The surface this nanobody covered ran from the target's N-terminal tail along an early beta strand and onto the strands and loop beside it, a mix of hydrophobic side chains, polar groups and exposed backbone. The target was a bacterial protein with a proteinase inhibitor I42 (chagasin) domain.

Target sequence: MAEINPIVVMGVAGKVVDLPVAQGPATGYSWVLDLPPGVVRVEDAPAKQSDSEKLLGASASGAMRVVAPKGNYRLTARLVRPWEPDNPATTMLIDLVIG

Starting nanobody: QVQLVESGGGLVQPGGSLRLSCAASGSIGSDKLHGWYRQAPGKQRELVAHILGDGNARYADSVKGRFTISRDNAKNTVYLQMNSLKPEDTAVYYCNERKITRGGNSSVATNEDQSWGQGTQVTVSS

Residues are numbered sequentially along each chain, not by an antibody scheme. In the starting model, the binder's third binding loop, CDR3, lay along the target's strand, with Ser107 and Ala109 pairing backbone to backbone with target Met10 and Val8. Every structure here was computed, and so was every verdict on whether binding rose, fell or held; nothing was measured. Each round made one or two substitutions in the running best, which at first was the starting nanobody.

Round 1 made Gly103Tyr in CDR3, which raised predicted affinity far above the starting baseline. Glycine had no steady contact, whereas tyrosine packed against the target's Asp18, Leu19, Pro20 and Ala60. Nearby, binder Asn105 gained hydrogen bonds to Asp18, and Ser106 packed against that residue too. The broad ring probably covered an unused patch and steadied the loop around it. This design became the running best.

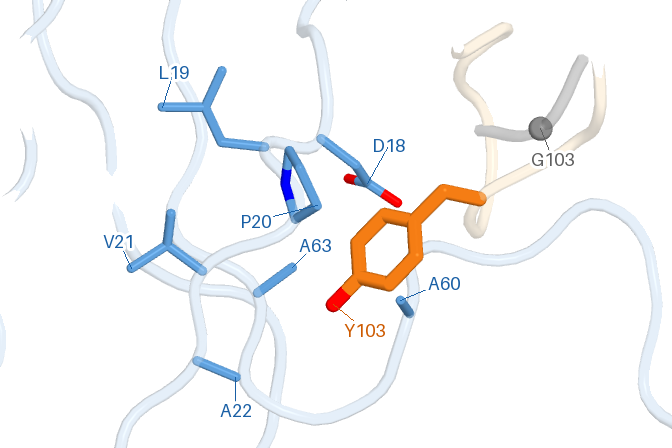
Gly103Tyr near target Asp18, Leu19, Pro20 and Ala60, with the old binder laid onto the new pose, the old residue gray, the new one orange and the target's residues blue. Here and below, any dashes link polar atoms that lie close in one sampled model; the discussion ignores those that don't recur across predictions.

With Ser107Leu and Asn111Glu, both in CDR3, the round 2 binder was expected to bind about as tightly as before. Leucine kept serine's packing and backbone bond with target Met10. Glutamate still bonded to target Asn5 but lost asparagine's hydrogen bonds to Glu3 and the Asn5 backbone. Gains elsewhere, including binder Thr110 against target Ile7, may have compensated. Neither substitution was kept.

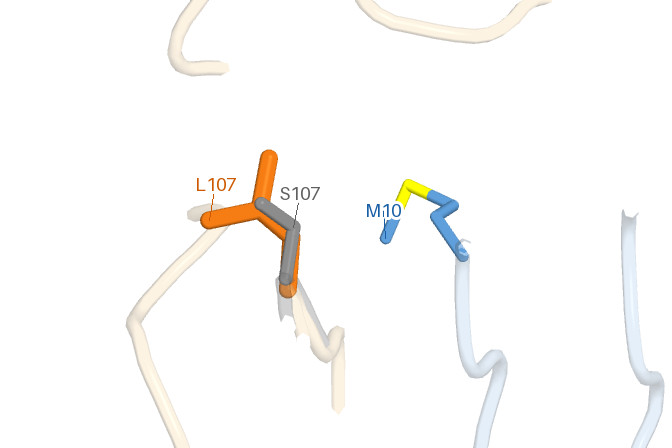
Ser107Leu beside target Met10.

In round 3, the predicted affinity conferred by Ser106Glu in CDR3 trailed far behind the running best. Serine had packed on target Asp18 and hydrogen-bonded to its backbone. With glutamate, the complex could not be modelled reliably, so its contacts are unknown. A negative charge so close to an aspartate is a plausible cause. Serine stayed.

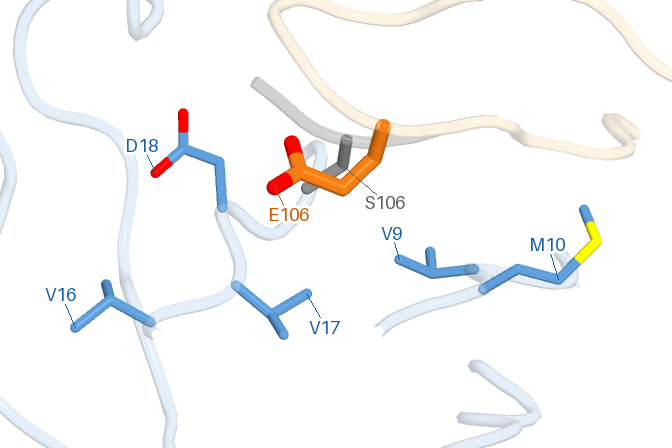
Ser106Glu with target Val9, Met10, Val16, Val17 and Asp18.

Round 4 brought His50Arg and Leu52Ile to CDR2 and left the modelled interaction essentially undisturbed. Histidine had only grazed the target's Val8 and Asp95; arginine packed on the first and formed a salt bridge with the second. Isoleucine covered target Met10 and Val97 as leucine had. Some CDR3 contacts with target Asp18 slipped, perhaps offsetting the new bridge, and the pair was set aside.

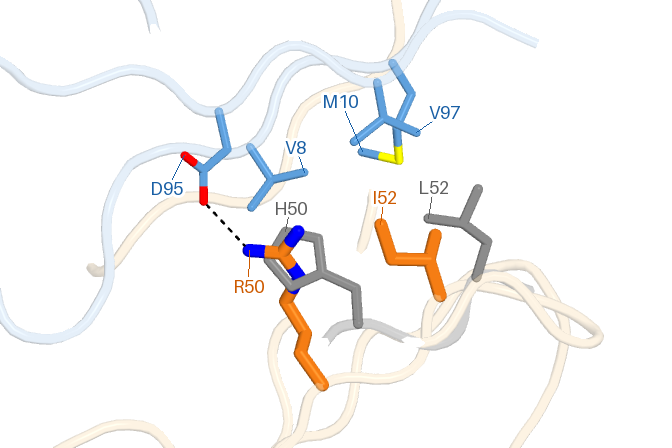
His50Arg and Leu52Ile facing target Val8, Met10, Asp95 and Val97.

Round 5's variant, Arg102Ser with Thr110Ala in CDR3, was predicted to be a weaker binder. Position 102 had no steady contact either way, and position 110 only brushed target Ile7, so direct contacts explain little. Binder Asn105 and Ser106 did lose contacts with target Asp18, hinting that the loop sat differently. Both were dropped.

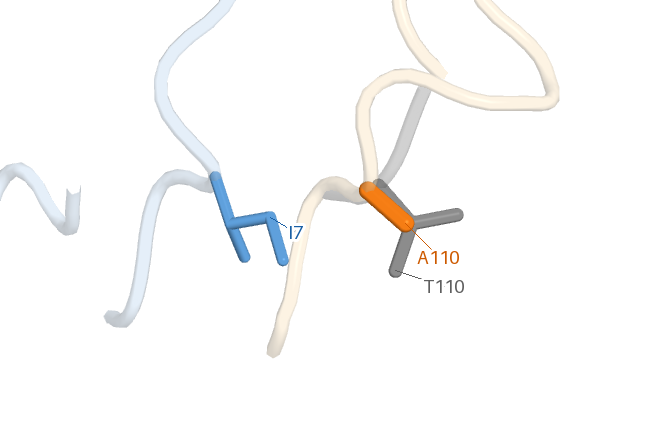
Thr110Ala next to target Ile7.

With Arg58Ser in CDR2 and Tyr103Trp applied in round 6, predicted binding was reduced. Arginine had packed on the target's Asn72 and Val97 and hydrogen-bonded to Asn72 and the Ile98 backbone; serine hardly reached that surface. Tryptophan kept target Asp18, Leu19 and Pro20 but missed Ala60. Either loss could have been responsible, and neither substitution went forward.

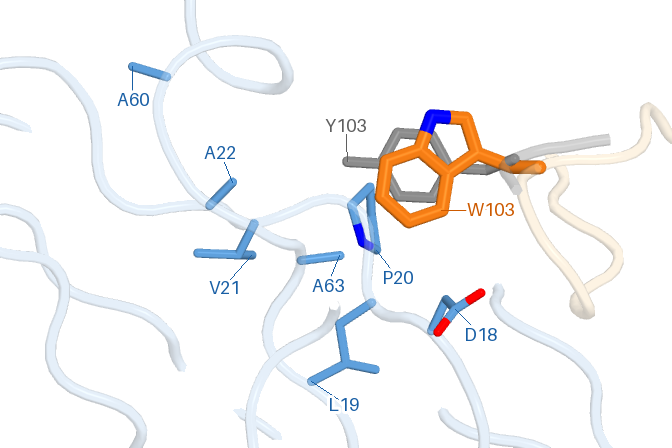
Tyr103Trp with target Asp18, Leu19, Pro20 and Ala60.

Against the running best, round 7's Tyr103Ala lowered predicted affinity. Alanine gave up the ring's packing and only skimmed target Asp18, while binder Asn105 and Ser106 lost the contacts that had arrived with tyrosine. A new salt bridge from framework Arg45 to target Glu3 did not make up the difference. This single substitution supported the idea that the ring held its neighbours in place, and tyrosine remained.

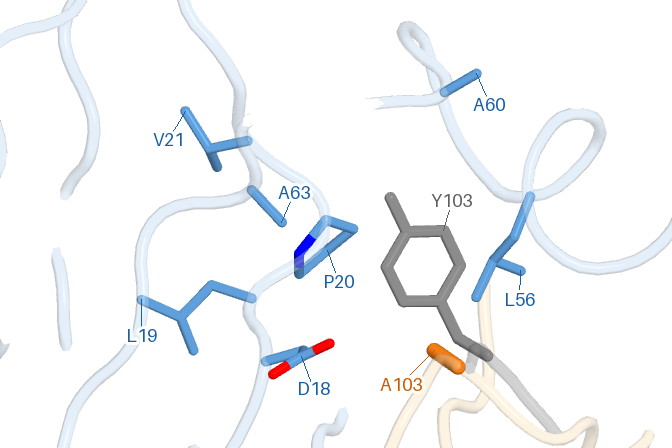
Tyr103Ala with target Asp18, Leu19, Pro20 and Ala60.

With Ile100Val and Tyr103Ser in CDR3, the round 8 binder was expected to bind less tightly. Valine still packed on target Met10, as isoleucine had. Serine, like alanine, left the target's Leu19, Pro20 and Ala60 untouched, and the same neighbouring contacts vanished. The missing ring was the likelier cause, though valine was never tested alone. The pair was discarded.

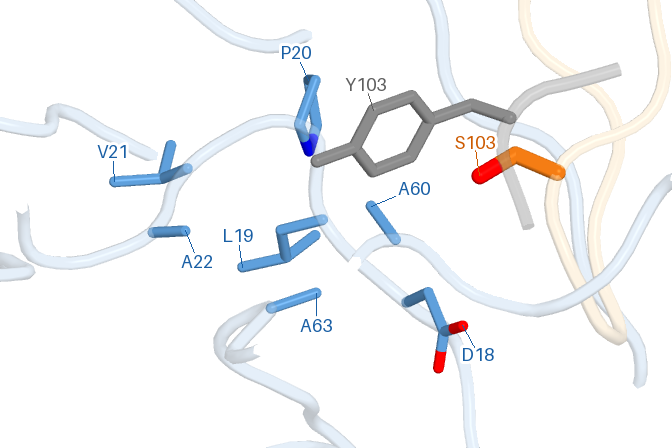
Tyr103Ser with target Asp18, Leu19, Pro20 and Ala60.

In round 9, the computed affinity conferred by Arg58Tyr and CDR3's Gly104Val fell short of the running best. Tyrosine kept the packing on target Val97 but none of arginine's hydrogen bonds. Glycine had lain lightly against the target's Asp18 and Ala58 to Ala60; valine made no steady contact, and binder Tyr103 came away from Asp18, Leu19 and Pro20. A branched residue may have distorted the loop, but the two effects could not be separated. Neither was kept.

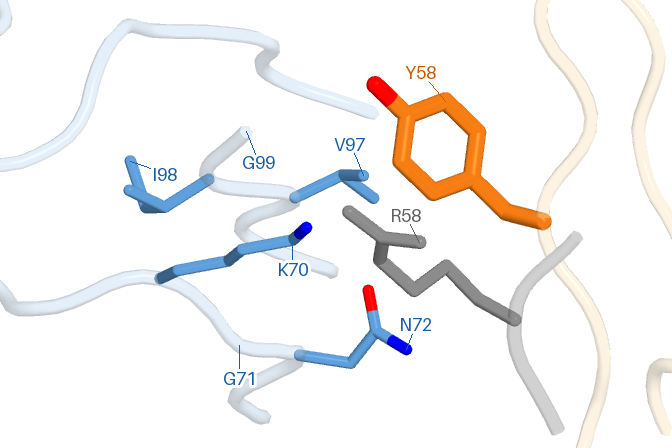
Arg58Tyr near target Asn72, Val97 and Ile98.

Round 10 combined Tyr59Asn in CDR2 with Asn111Glu, and the modelled interaction was greatly reinforced. Tyrosine had only grazed target Asn72, and its replacement had no steady contact. Glutamate gave up asparagine's hydrogen bonds to target Glu3 and Asn5, remaining only loosely near Asn5.

The gains lay in the binder's framework: Glu46 packed on target Ala2, while Leu47 paired backbones with Glu3 and packed on Pro6. Releasing the target's tail from CDR3 may have let it settle there. Asn111Glu had brought no net gain with a different partner in round 2, so neither substitution can take sole credit. Both joined Tyr103 in the new running best.

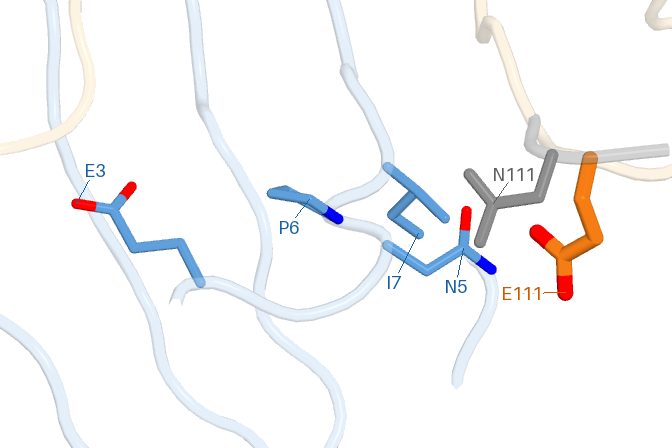
Asn111Glu beside target Glu3, Asn5, Pro6 and Ile7.

Round 11's variant, Asn105His with Ser107Phe in CDR3, was predicted to be about as effective a binder. Histidine kept the backbone bond to target Asp18, added a side-chain bond to it and packed on Leu56. Phenylalanine preserved serine's contacts with target Met10, as might be expected where the hydrogen bond comes from the backbone. The extra contacts brought no clear benefit, and the running best stood.

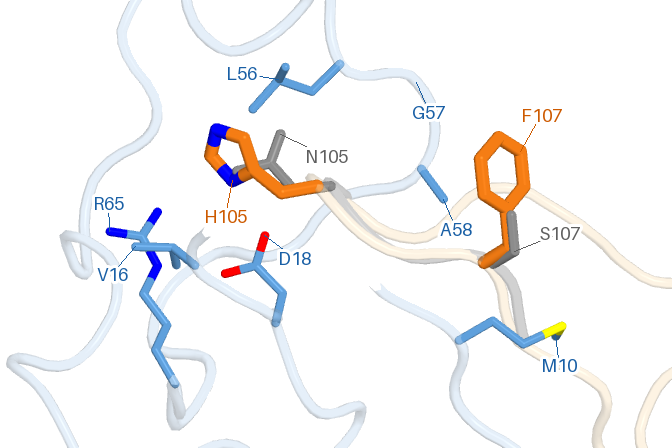
Asn105His and Ser107Phe with target Met10, Asp18 and Leu56.

With Thr110Gln applied in round 12, binding was presumably much reduced. Both residues packed on target Ile7, so the local contact does not explain it. However, binder Glu46 and Leu47 lost their hold on the target's tail, while framework Tyr37 picked up target Asn5. Threonine's branched, strand-favoring shape may have helped keep this region aligned, and it was retained.

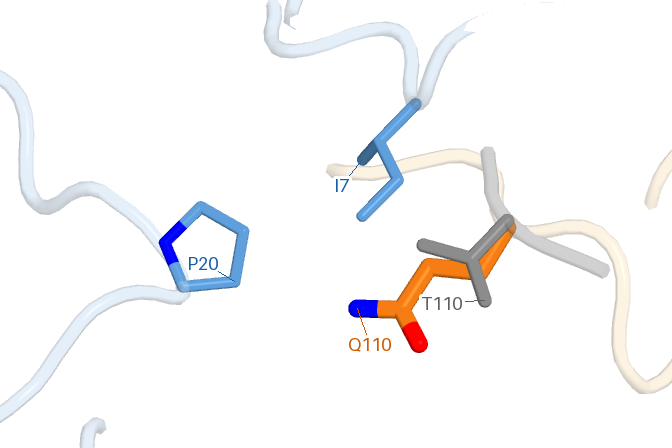
Thr110Gln with target Ile7 and Pro20.

Round 13's Gly104Ser lowered predicted affinity far below the running best. Glycine's light contacts with the target's Asp18 and Ala58 to Ala60 disappeared, the binder shifted, and its framework lost the new tail contacts. Together with the valine variant, this suggested a turn that needs glycine's flexibility or has no room for a side chain. Glycine stayed.

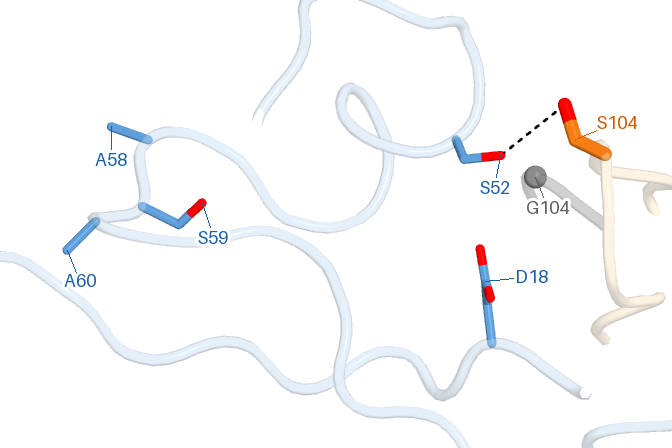
Gly104Ser near target Asp18, Ala58, Ser59 and Ala60.

With Asn56His in CDR2, the round 14 binder was expected to bind less tightly. Asparagine had hydrogen-bonded to target Asn72, while histidine packed on Val97 instead. That packing and a few new contacts elsewhere apparently could not replace a well-placed bond between two amides. The substitution was dropped.

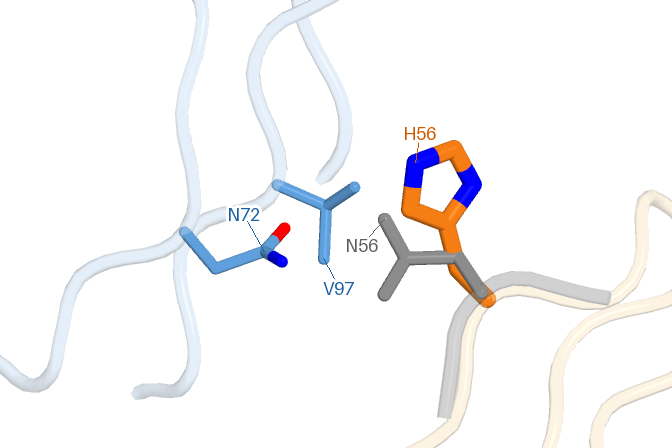
Asn56His with target Asn72 and Val97.

In round 15, the predicted affinity conferred by Asn105Gly and Glu111Asn lagged far behind the running best. Glycine kept the backbone bond to target Asp18, and the restored asparagine again bonded to the backbone of target Asn5. The pose moved, and binder Glu46 and Leu47 let go of the tail. This fitted the idea that Asn111 favors another tail arrangement, but a looser loop from glycine could also explain it. Both were discarded.

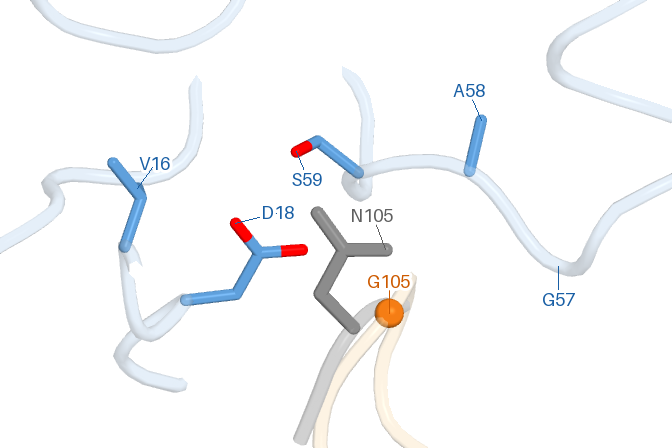
Asn105Gly near target Val16, Asp18 and Ala58.

Round 16 made Arg98Ile in CDR3, severely undermining the predicted interaction. Arginine had hydrogen-bonded to target Asn5 and the backbone of Pro6, where the tail enters the strand. No trustworthy pose emerged with isoleucine. Its shorter, nonpolar side chain could make neither bond, which probably removed an anchor. Arginine remained.

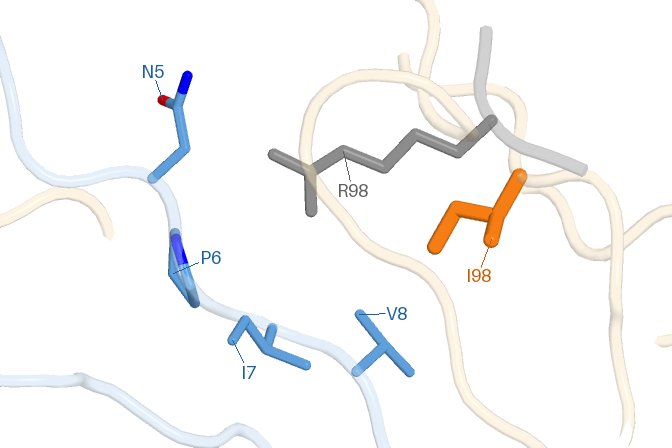
Arg98Ile with target Asn5, Pro6, Ile7 and Val8.

Round 17's variant, Ser106Asn, was predicted to bind about as well as the running best. Asparagine reproduced serine's packing on target Asp18 and the bond to its backbone, and also touched Val17. Set beside the glutamate result, this suggested that a compact, neutral hydrogen-bond donor suits the site. With no clear gain, serine stayed.

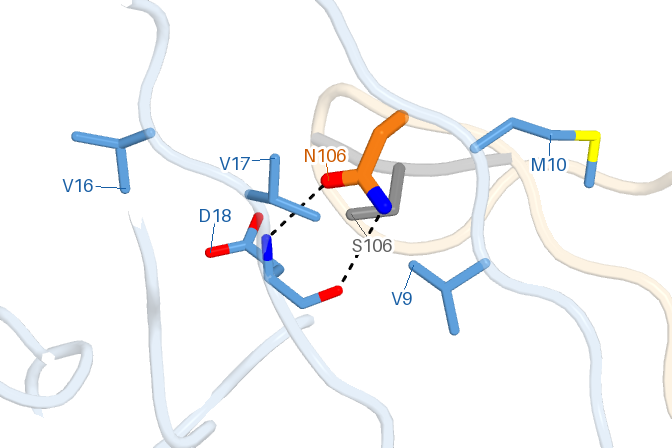
Ser106Asn with target Val16, Val17 and Asp18.

With Asn56Gly and Tyr103His applied in round 18, predicted binding was sharply reduced. Glycine lost the bond to target Asn72, and histidine's smaller ring kept only Pro20 from tyrosine's target patch. Binder Glu46, Arg58 and Asp61 also lost contacts with the tail. Both sites had looked sensitive earlier, so both may have contributed. Neither substitution was kept.

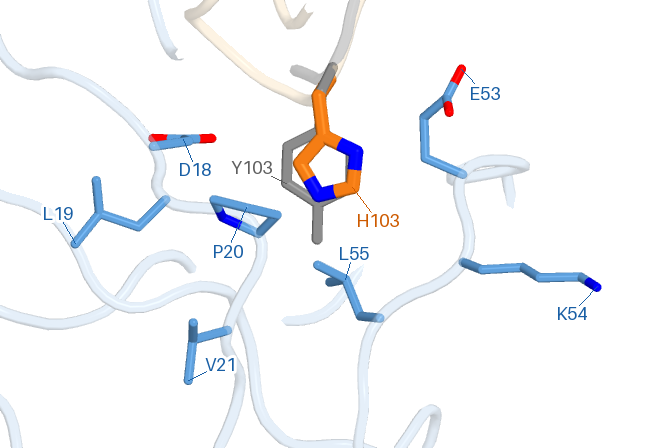
Tyr103His with target Asp18, Leu19, Pro20 and Val21.

Relative to the running best, round 19's Tyr103Arg and Ser107Asp lowered predicted affinity. Despite its opposite charge, arginine only brushed target Asp18, and the rest of tyrosine's packing was gone. Aspartate maintained serine's contacts with target Met10. Losing the ring was the more visible problem, although a cost from the added acid could not be excluded. The pair was set aside.

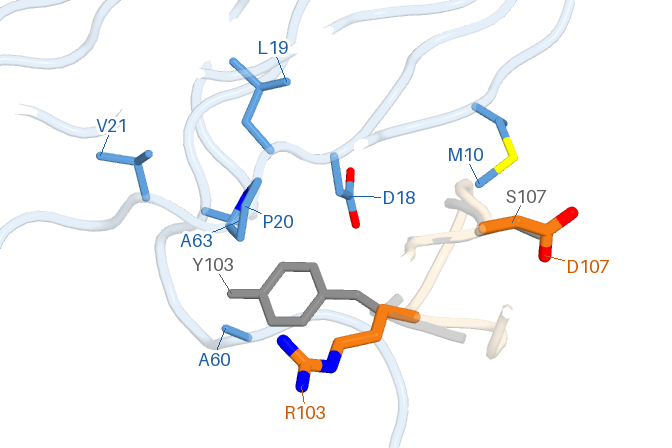
Tyr103Arg and Ser107Asp with target Met10, Asp18, Leu19, Pro20 and Ala60.

The best design overall was the one from round 10, carrying Tyr59Asn, Gly103Tyr and Asn111Glu. Its interface was modelled with confidence, and it was predicted to bind far better than the starting nanobody.

Final nanobody: QVQLVESGGGLVQPGGSLRLSCAASGSIGSDKLHGWYRQAPGKQRELVAHILGDGNARNADSVKGRFTISRDNAKNTVYLQMNSLKPEDTAVYYCNERKITRYGNSSVATEEDQSWGQGTQVTVSS

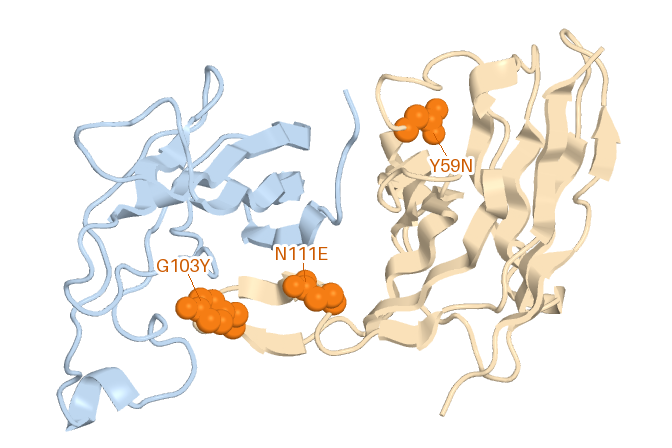
The whole final complex, with the target pale blue, the binder pale orange and the side chains that differ from the start as orange spheres.

For this target, the predictions favor a CDR3 that runs along the exposed strand and is secured at both ends. In the middle, binder positions 107 and 109 pair backbones with target Met10 and Val8, while Leu33, Leu52 and Ile100 supply hydrophobic packing on those residues. Position 107 appeared tolerant of bulk. At one end, the target's Asp18, Leu19, Pro20 and Ala60 are best covered by tyrosine at binder position 103, with glycine at 104 and a compact, neutral polar residue at 106.

At the other end, the models favor binder Arg98 bonded to target Asn5 and Pro6, Thr110 against Ile7, and the target's tail resting on framework Glu46 and Leu47, an arrangement that arrived with Asn59 and Glu111 together. In CDR2, they favor Asn56 bonded to target Asn72 and, less certainly, Arg58, which in the final model formed salt bridges with target Glu3 and Asp95.

The predictions argue against shrinking position 103, adding a side chain at 104, placing an acid at 106, making 98 nonpolar or putting glutamine at 110. Extra contacts alone did not reliably help, and several of the largest predicted losses came with the target's tail slipping off the framework, sometimes far from the substitution itself.